# Shaping a nanobody against a YdhR family protein

The nanobody covers a largely helical surface on a YdhR family protein from Mycobacteriales. Much of this surface is acidic, with aromatic rings, a proline and a few basic side chains set among the glutamates and aspartates. All structures and binding effects described here are inferred by computation, not measured.

Target sequence: MHAQLITYKPAGIDNDRYAAEFIEPFTEYFAGLDTLVTKVWFGSPDTPVHGGFYVWQNKEAMDAFMSSDAAKDIMSREYITELTSQDWPVNVPSSIRSRGLSEANAV

Starting nanobody: QVQLQESGGGLVQAGGSLRLSCAASGSIDRINLAGWYRQAPGKQREFVAISIDGVARYAGSVKGRFTISRDNAKNTVYLQMNSLEPEDTAVYYCNVYANGSPYWGQGTQVTVSA

Residues are numbered sequentially along each chain, not by an antibody scheme. At the outset, the binder's CDR2 loop lies across target P25, E28, Y29 and D69, while CDR1 and CDR3 face the helix carrying target D69 and D73. Each design is compared with the parent sequence, the best so far, and its swaps are carried forward only if it ranks higher.

## Y58D/Y97R

Binder Y58 in CDR2 only grazes target E28, and Y97 in CDR3 rests against target D73. What happens when they become aspartate and arginine?

Result: The design outperforms the start in silico and becomes the parent sequence. R97 forms a salt bridge with target D73 and a hydrogen bond to S76, despite lying near the positive R77. D58 remains peripheral. Charge pairing plausibly helps, but this comparison cannot divide the credit.

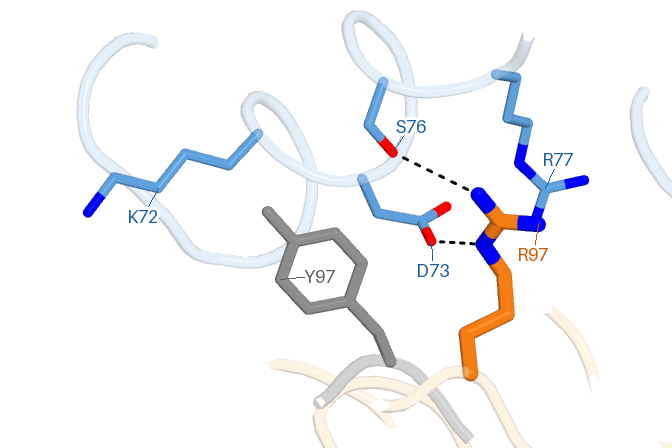
Y97R beside target K72, D73, S76 and R77, with the old side chain gray, the new one orange and target residues blue. Here and below, any dashes link polar atoms that lie close in one sampled model; the text counts only contacts that most of the models share.

## I52L/V55I

In CDR2, binder I52 lies against target Y29, D69 and A70, and V55 against target Y29 and G32. Does reshaping these nonpolar side chains matter?

Result: There is a predicted gain, and both swaps join the parent sequence. The old contacts persist, while L52 also reaches target F26 and I55 reaches target L33. Together they seem to fill the hydrophobic patch more completely.

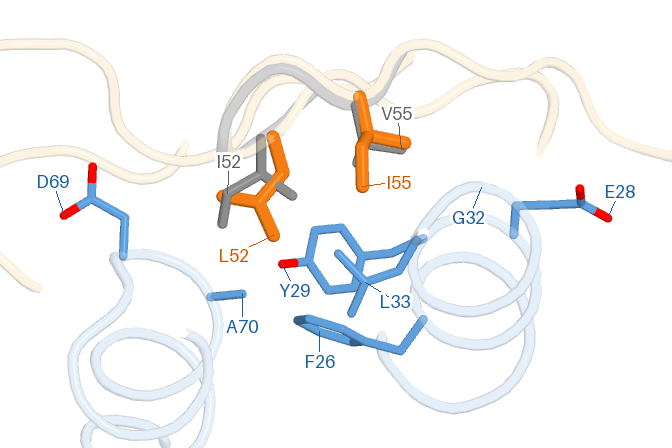
I52L/V55I with target F26, Y29, G32, L33, D69 and A70.

## I50L/D58P

Binder I50 in CDR2 sits on target P25, and D58 skims target E28. How do leucine and proline compare?

Result: The design ranks about level, so the parent sequence stays. L50 touches target Y29 as well as P25, and P58 remains at the margin. An added contact need not bring a predicted gain.

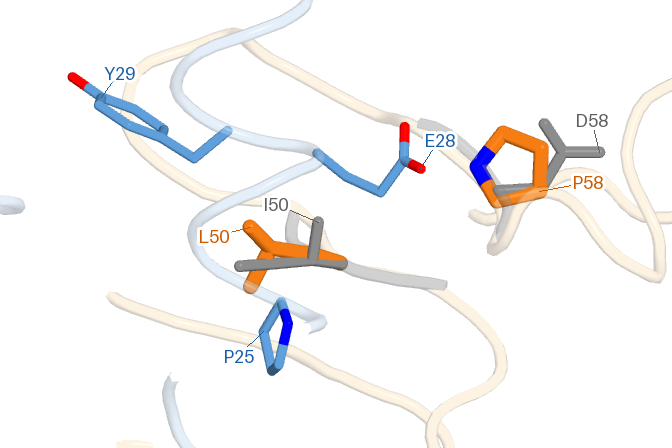
I50L/D58P with target P25, E28 and Y29.

## I55Y

Binder I55 nestles against target Y29, G32 and L33. What does an aromatic ring do here?

Result: The calculation strongly disfavors it. Y55 only brushes target Y29 and L33, and binder R57 loses contact with target A31. The broad, rigid ring probably cannot settle where isoleucine fits.

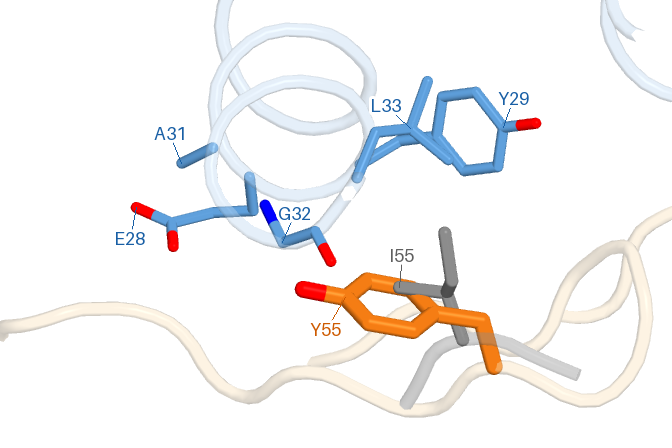
I55Y with target Y29, A31, G32 and L33.

## R30H/D58K

Binder R30 in CDR1 makes a salt bridge with target D69, while D58 hardly meets target E28. What follows from histidine and lysine in their places?

Result: The predicted loss is large. H30 offers target D69 a hydrogen bond in place of the salt bridge, K58 stays peripheral, and binder D53 and I55 lose their packing against target Y29. The missing charge pair may matter, though neither swap is isolated.

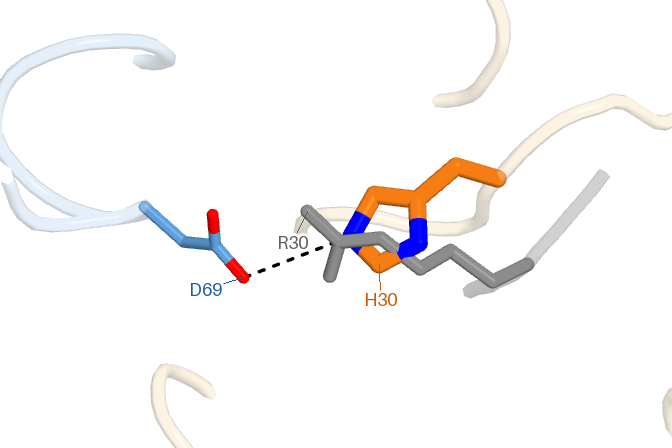
R30H with target D69.

## I55L/R97F

Binder I55 covers target Y29, G32 and L33, and R97 bonds with target D73 and S76. Can leucine and phenylalanine do these jobs?

Result: This design ranks far lower. L55 no longer reaches target L33, and F97 leans on target K72, D73 and S76 without polar bonds. Both poorer shape and lost charge pairing could contribute.

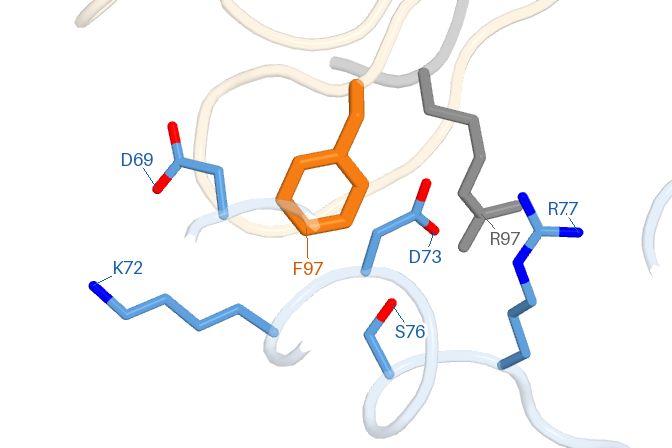
R97F with target K72, D73, S76 and R77.

## N32D/I55R

Binder N32 in CDR1 lightly touches target D69 and D73, and I55 lies over target Y29, G32 and L33. What if both become charged?

Result: The pair underperforms heavily in silico. Binder D32 puts negative charge near target D69. R55 hydrogen-bonds to the target G32 backbone and keeps the L33 contact, but leaves Y29. Repulsion and reduced hydrophobic packing are both plausible costs.

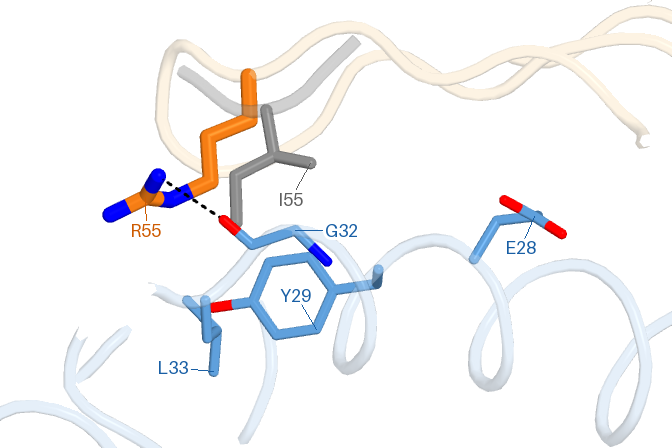
I55R with target E28, Y29, G32 and L33.

## D53M

Binder D53 in CDR2 hydrogen-bonds to target Y29 and the backbone of D69 and A70, yet sits near D69's negative charge. How does neutral methionine fare?

Result: It ranks far lower, and the calculation cannot place the binder reliably. There are no new contacts to interpret, but aspartate's hydrogen bonds may be worth more than the repulsion costs.

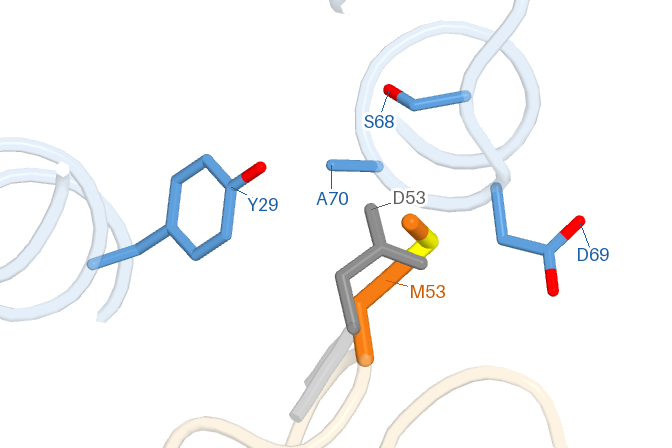
D53M with target Y29, S68, D69 and A70.

## I50F/R57H

Binder I50 touches target P25. R57 in CDR2 holds target E28 by a salt bridge and a backbone hydrogen bond, and lies along A31 and G32. Do rings suit these positions?

Result: A large predicted loss follows, with no dependable model of the complex. Crowding at binder position 50 and lost charge at 57 are possibilities that cannot be separated.

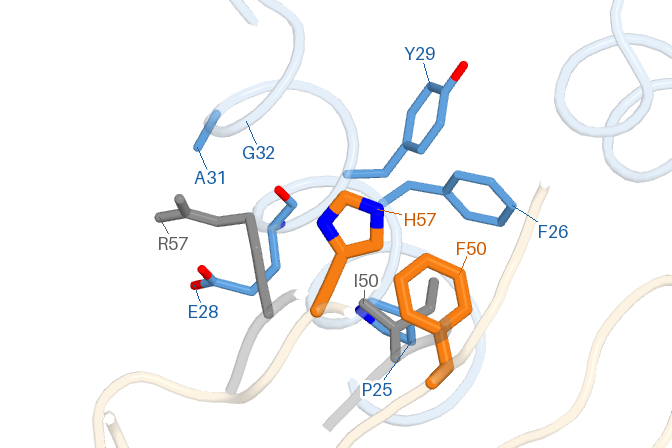
I50F/R57H with target P25, E28, A31 and G32.

## L52I/D58Y

Binder L52 contacts target F26, Y29, D69 and A70, while D58 grazes target E28. What does restoring both starting residues do?

Result: The design underperforms in silico. I52 misses target F26, as binder L33 now does too, and Y58 stays at the edge. Thinner packing on F26 is a candidate cause, but position 58 changes as well.

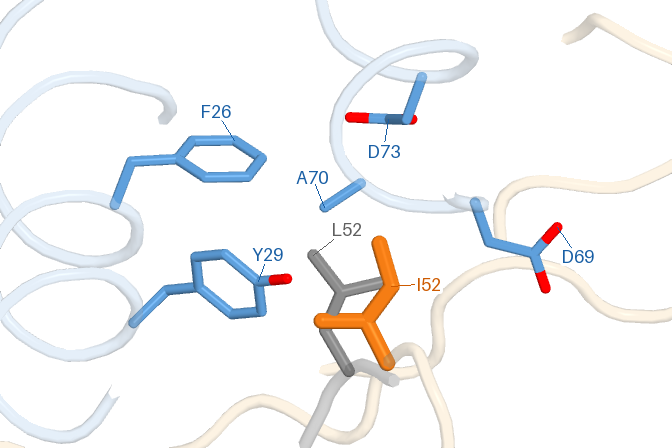
L52I with target F26, Y29, D69 and A70.

## I50K/A59S

Binder I50 rests on target P25, and A59 in CDR2 scarcely reaches target E28. Are lysine and serine a match for this acidic neighborhood?

Result: They are strongly disfavored by the calculation, which leaves the binder's placement uncertain. Burying lysine's charge against a nonpolar proline could be costly, although serine's share is unknown.

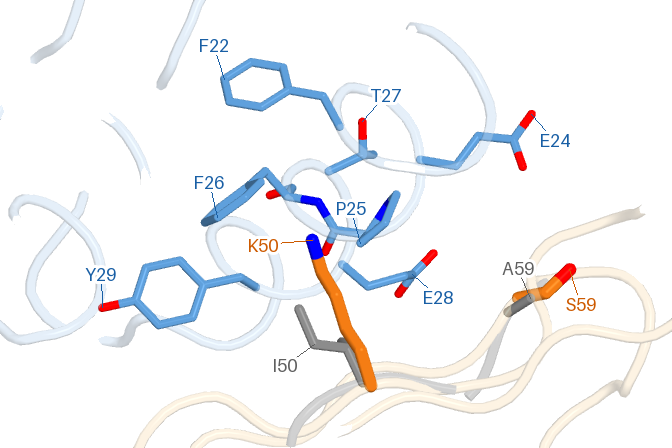
I50K/A59S laid onto the parent sequence's pose, with target E24, P25, E28 and Y29.

## D58Y

Binder D58 makes only glancing contact with target E28. Does tyrosine, on its own, change anything?

Result: It brings a predicted loss. Y58 is just as peripheral, and although binder Y37 loses a hydrogen bond to the target A20 backbone, the local contacts offer no explanation. The L52I/D58Y loss therefore cannot be pinned on L52I.

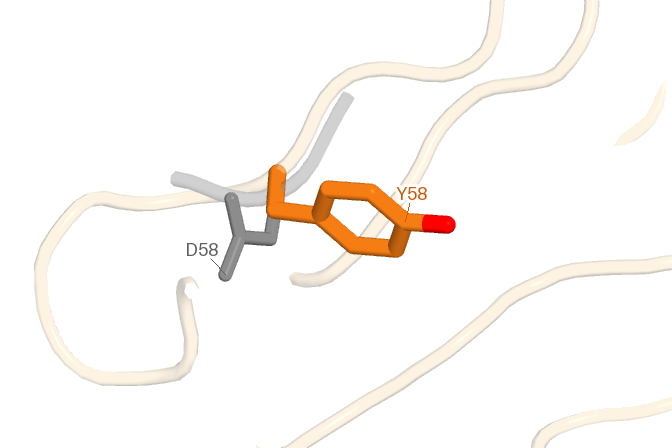
D58Y, with no target residue close enough to draw.

## L33F/R57H

Binder L33 in CDR1 touches target F26, and R57 spans target E28, A31 and G32. What do phenylalanine and histidine bring?

Result: The design ranks far below the parent sequence. F33 adds contact with target D73. H57 keeps the backbone hydrogen bond to target E28 but not the salt bridge, and binder I55 comes away from target Y29 and G32. The CDR2 losses probably outweigh the additions.

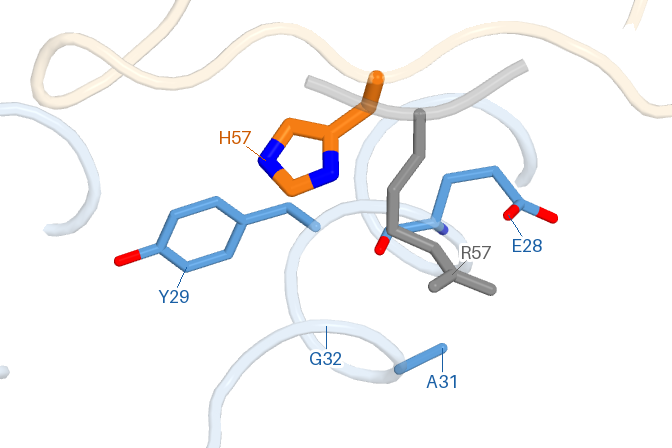
R57H with target E28, Y29, A31 and G32.

## D58Q/R97P

Binder D58 skims target E28, while R97 engages target D73, S76 and R77. Where do glutamine and proline leave the design?

Result: It underperforms by a wide margin in silico. Q58 stays marginal, and P97 hardly reaches target D73 or R77. Proline removes the polar bonds and may also distort CDR3, though its effect is not isolated.

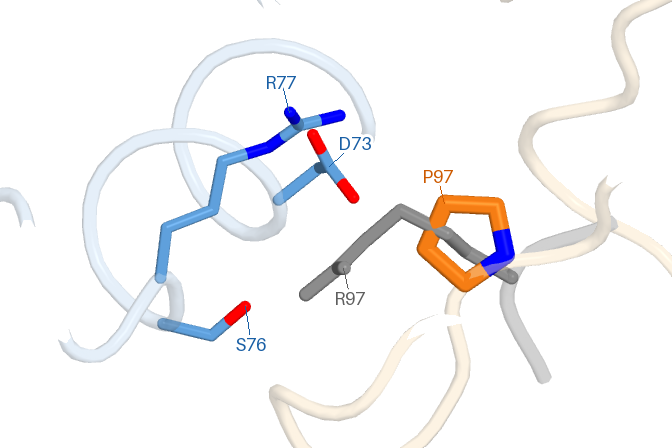
R97P with target D73, S76 and R77.

## D53Y

Binder D53 hydrogen-bonds to target Y29 and the backbone of D69 and A70. How does tyrosine, with both a ring and a hydroxyl, compare?

Result: It ranks lower. The binder shifts, and Y53 spreads over target F26, Y29, D69, A70 and D73, hydrogen-bonding to D73. Aspartate's bonds disappear, as does the salt bridge from binder R30 to target D69. As with methionine, a larger side chain seems a poor substitute for a compact polar one.

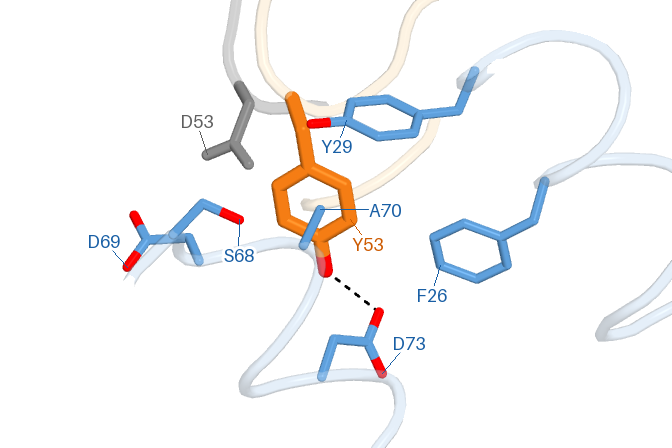
D53Y with target F26, Y29, D69, A70 and D73.

## I50G/L52R

Binder I50 covers target P25, and L52 fits among target F26, Y29, D69 and A70. What comes of glycine and arginine here?

Result: The predicted loss is large, and no trustworthy binding arrangement emerges. Removing one nonpolar side chain and charging the other probably undermines the hydrophobic center of the interface.

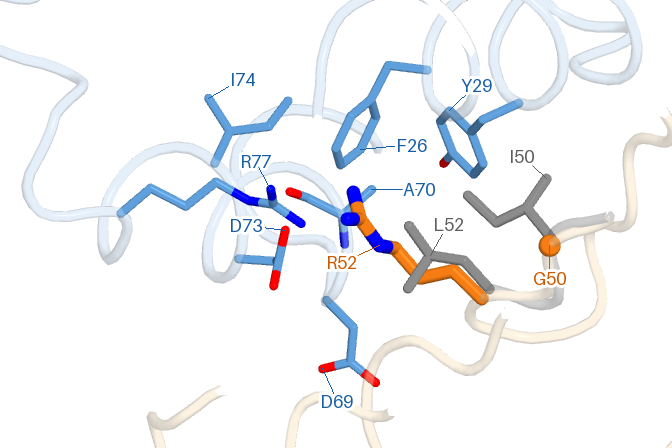
I50G/L52R laid onto the parent sequence's pose, with target F26, Y29, D69, A70 and D73.

## R97F

Binder R97 bonds with target D73 and S76 but lies beside the like-charged R77. Is phenylalanine alone a useful trade?

Result: The calculation disfavors it. F97 rests on target D73 and R77 without the salt bridge or hydrogen bond, suggesting that those bonds outweigh the repulsion. The larger loss with I55L/R97F implies that I55L carries its own cost.

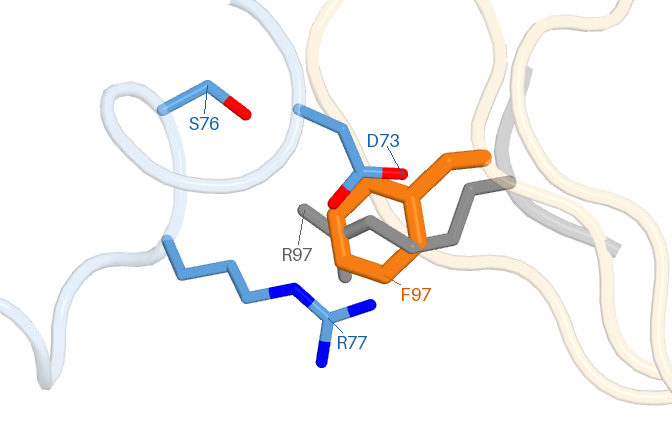
R97F with target D73, S76 and R77.

## N32S

Binder N32 only brushes target D69 and D73. What does the smaller serine do?

Result: It outperforms asparagine in silico and enters the parent sequence. S32 settles against target D69, where a small neutral residue may fit more easily. Some contacts vanish, including binder L33 with target F26 and binder Y37 with target A20, so these appear dispensable.

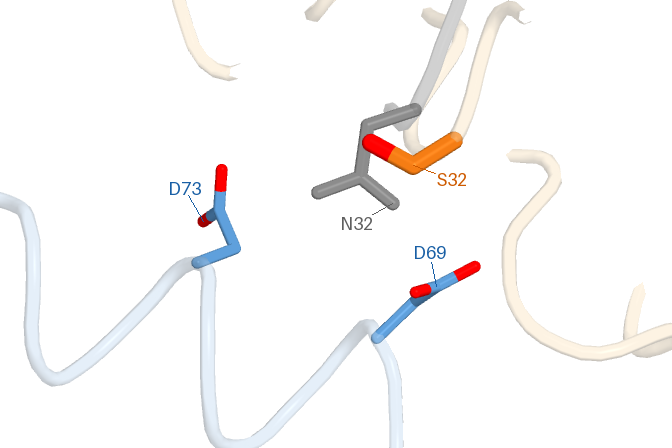
N32S with target D69 and D73.

## I55L/R57Y

Binder I55 meets target Y29, G32 and L33, and R57 bonds with target E28 and touches A31. How do leucine and tyrosine fare together?

Result: They rank far lower. L55 has no lasting contact with the target, and Y57 lies on target E28, Y29 and G32 without arginine's polar bonds. Either change could drive the predicted loss.

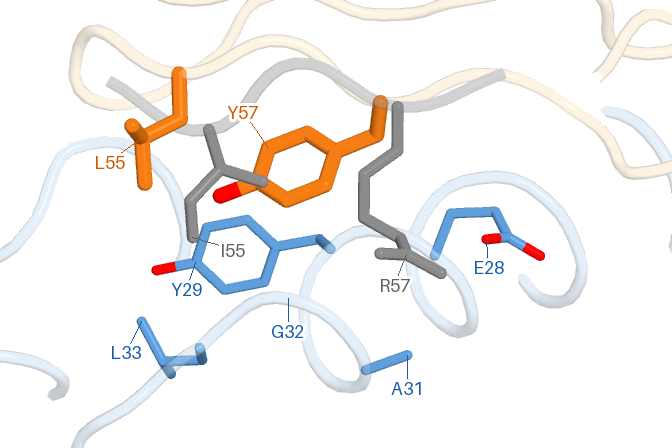
I55L/R57Y with target E28, Y29, A31, G32 and L33.

## The resulting nanobody

The best design carries N32S/I52L/V55I/Y58D/Y97R and far outperforms the start in silico, with a confidently predicted interface.

Final sequence: QVQLQESGGGLVQAGGSLRLSCAASGSIDRISLAGWYRQAPGKQREFVAISLDGIARDAGSVKGRFTISRDNAKNTVYLQMNSLEPEDTAVYYCNVRANGSPYWGQGTQVTVSA

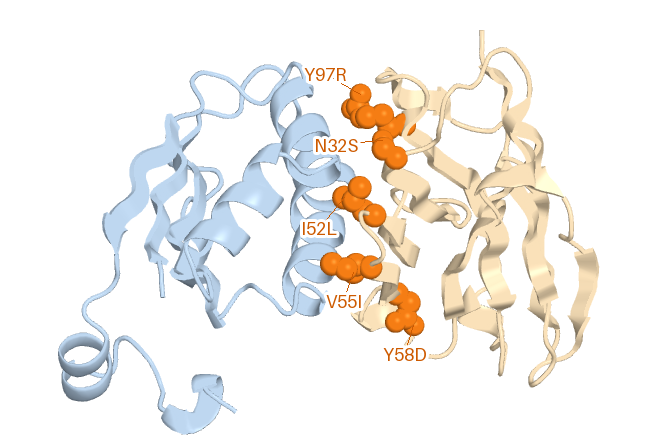
The whole final complex, with the target pale blue, the binder pale orange and side chains that differ from the start as orange spheres.

## What does this target want from a binder?

The predictions favor branched aliphatic side chains at the center: binder I50 on target P25, L52 against target F26 and Y29, and I55 over target Y29, G32 and L33. Leucine appears tolerable at 50 but not at 55. Framework residues Y37, Q44 and F47 extend the interface toward target E21, D16 and E24, though no swap tests them.

Around that center, the favored designs pair arginines with the target's acids: binder R30 with D69, R57 with E28, and R97 with D73. Only R97 is tested alone. The predictions also prefer a small neutral serine at binder position 32, a compact hydrogen-bonding aspartate at 53, and aspartate over tyrosine at 58, for reasons the contacts leave open.

They disfavor bulky replacements at binder position 53, tyrosine at 55 and phenylalanine at 97. Paired swaps also argue, less directly, against charging the nonpolar center, replacing R30 or R57, and placing an acid at 32 beside target D69.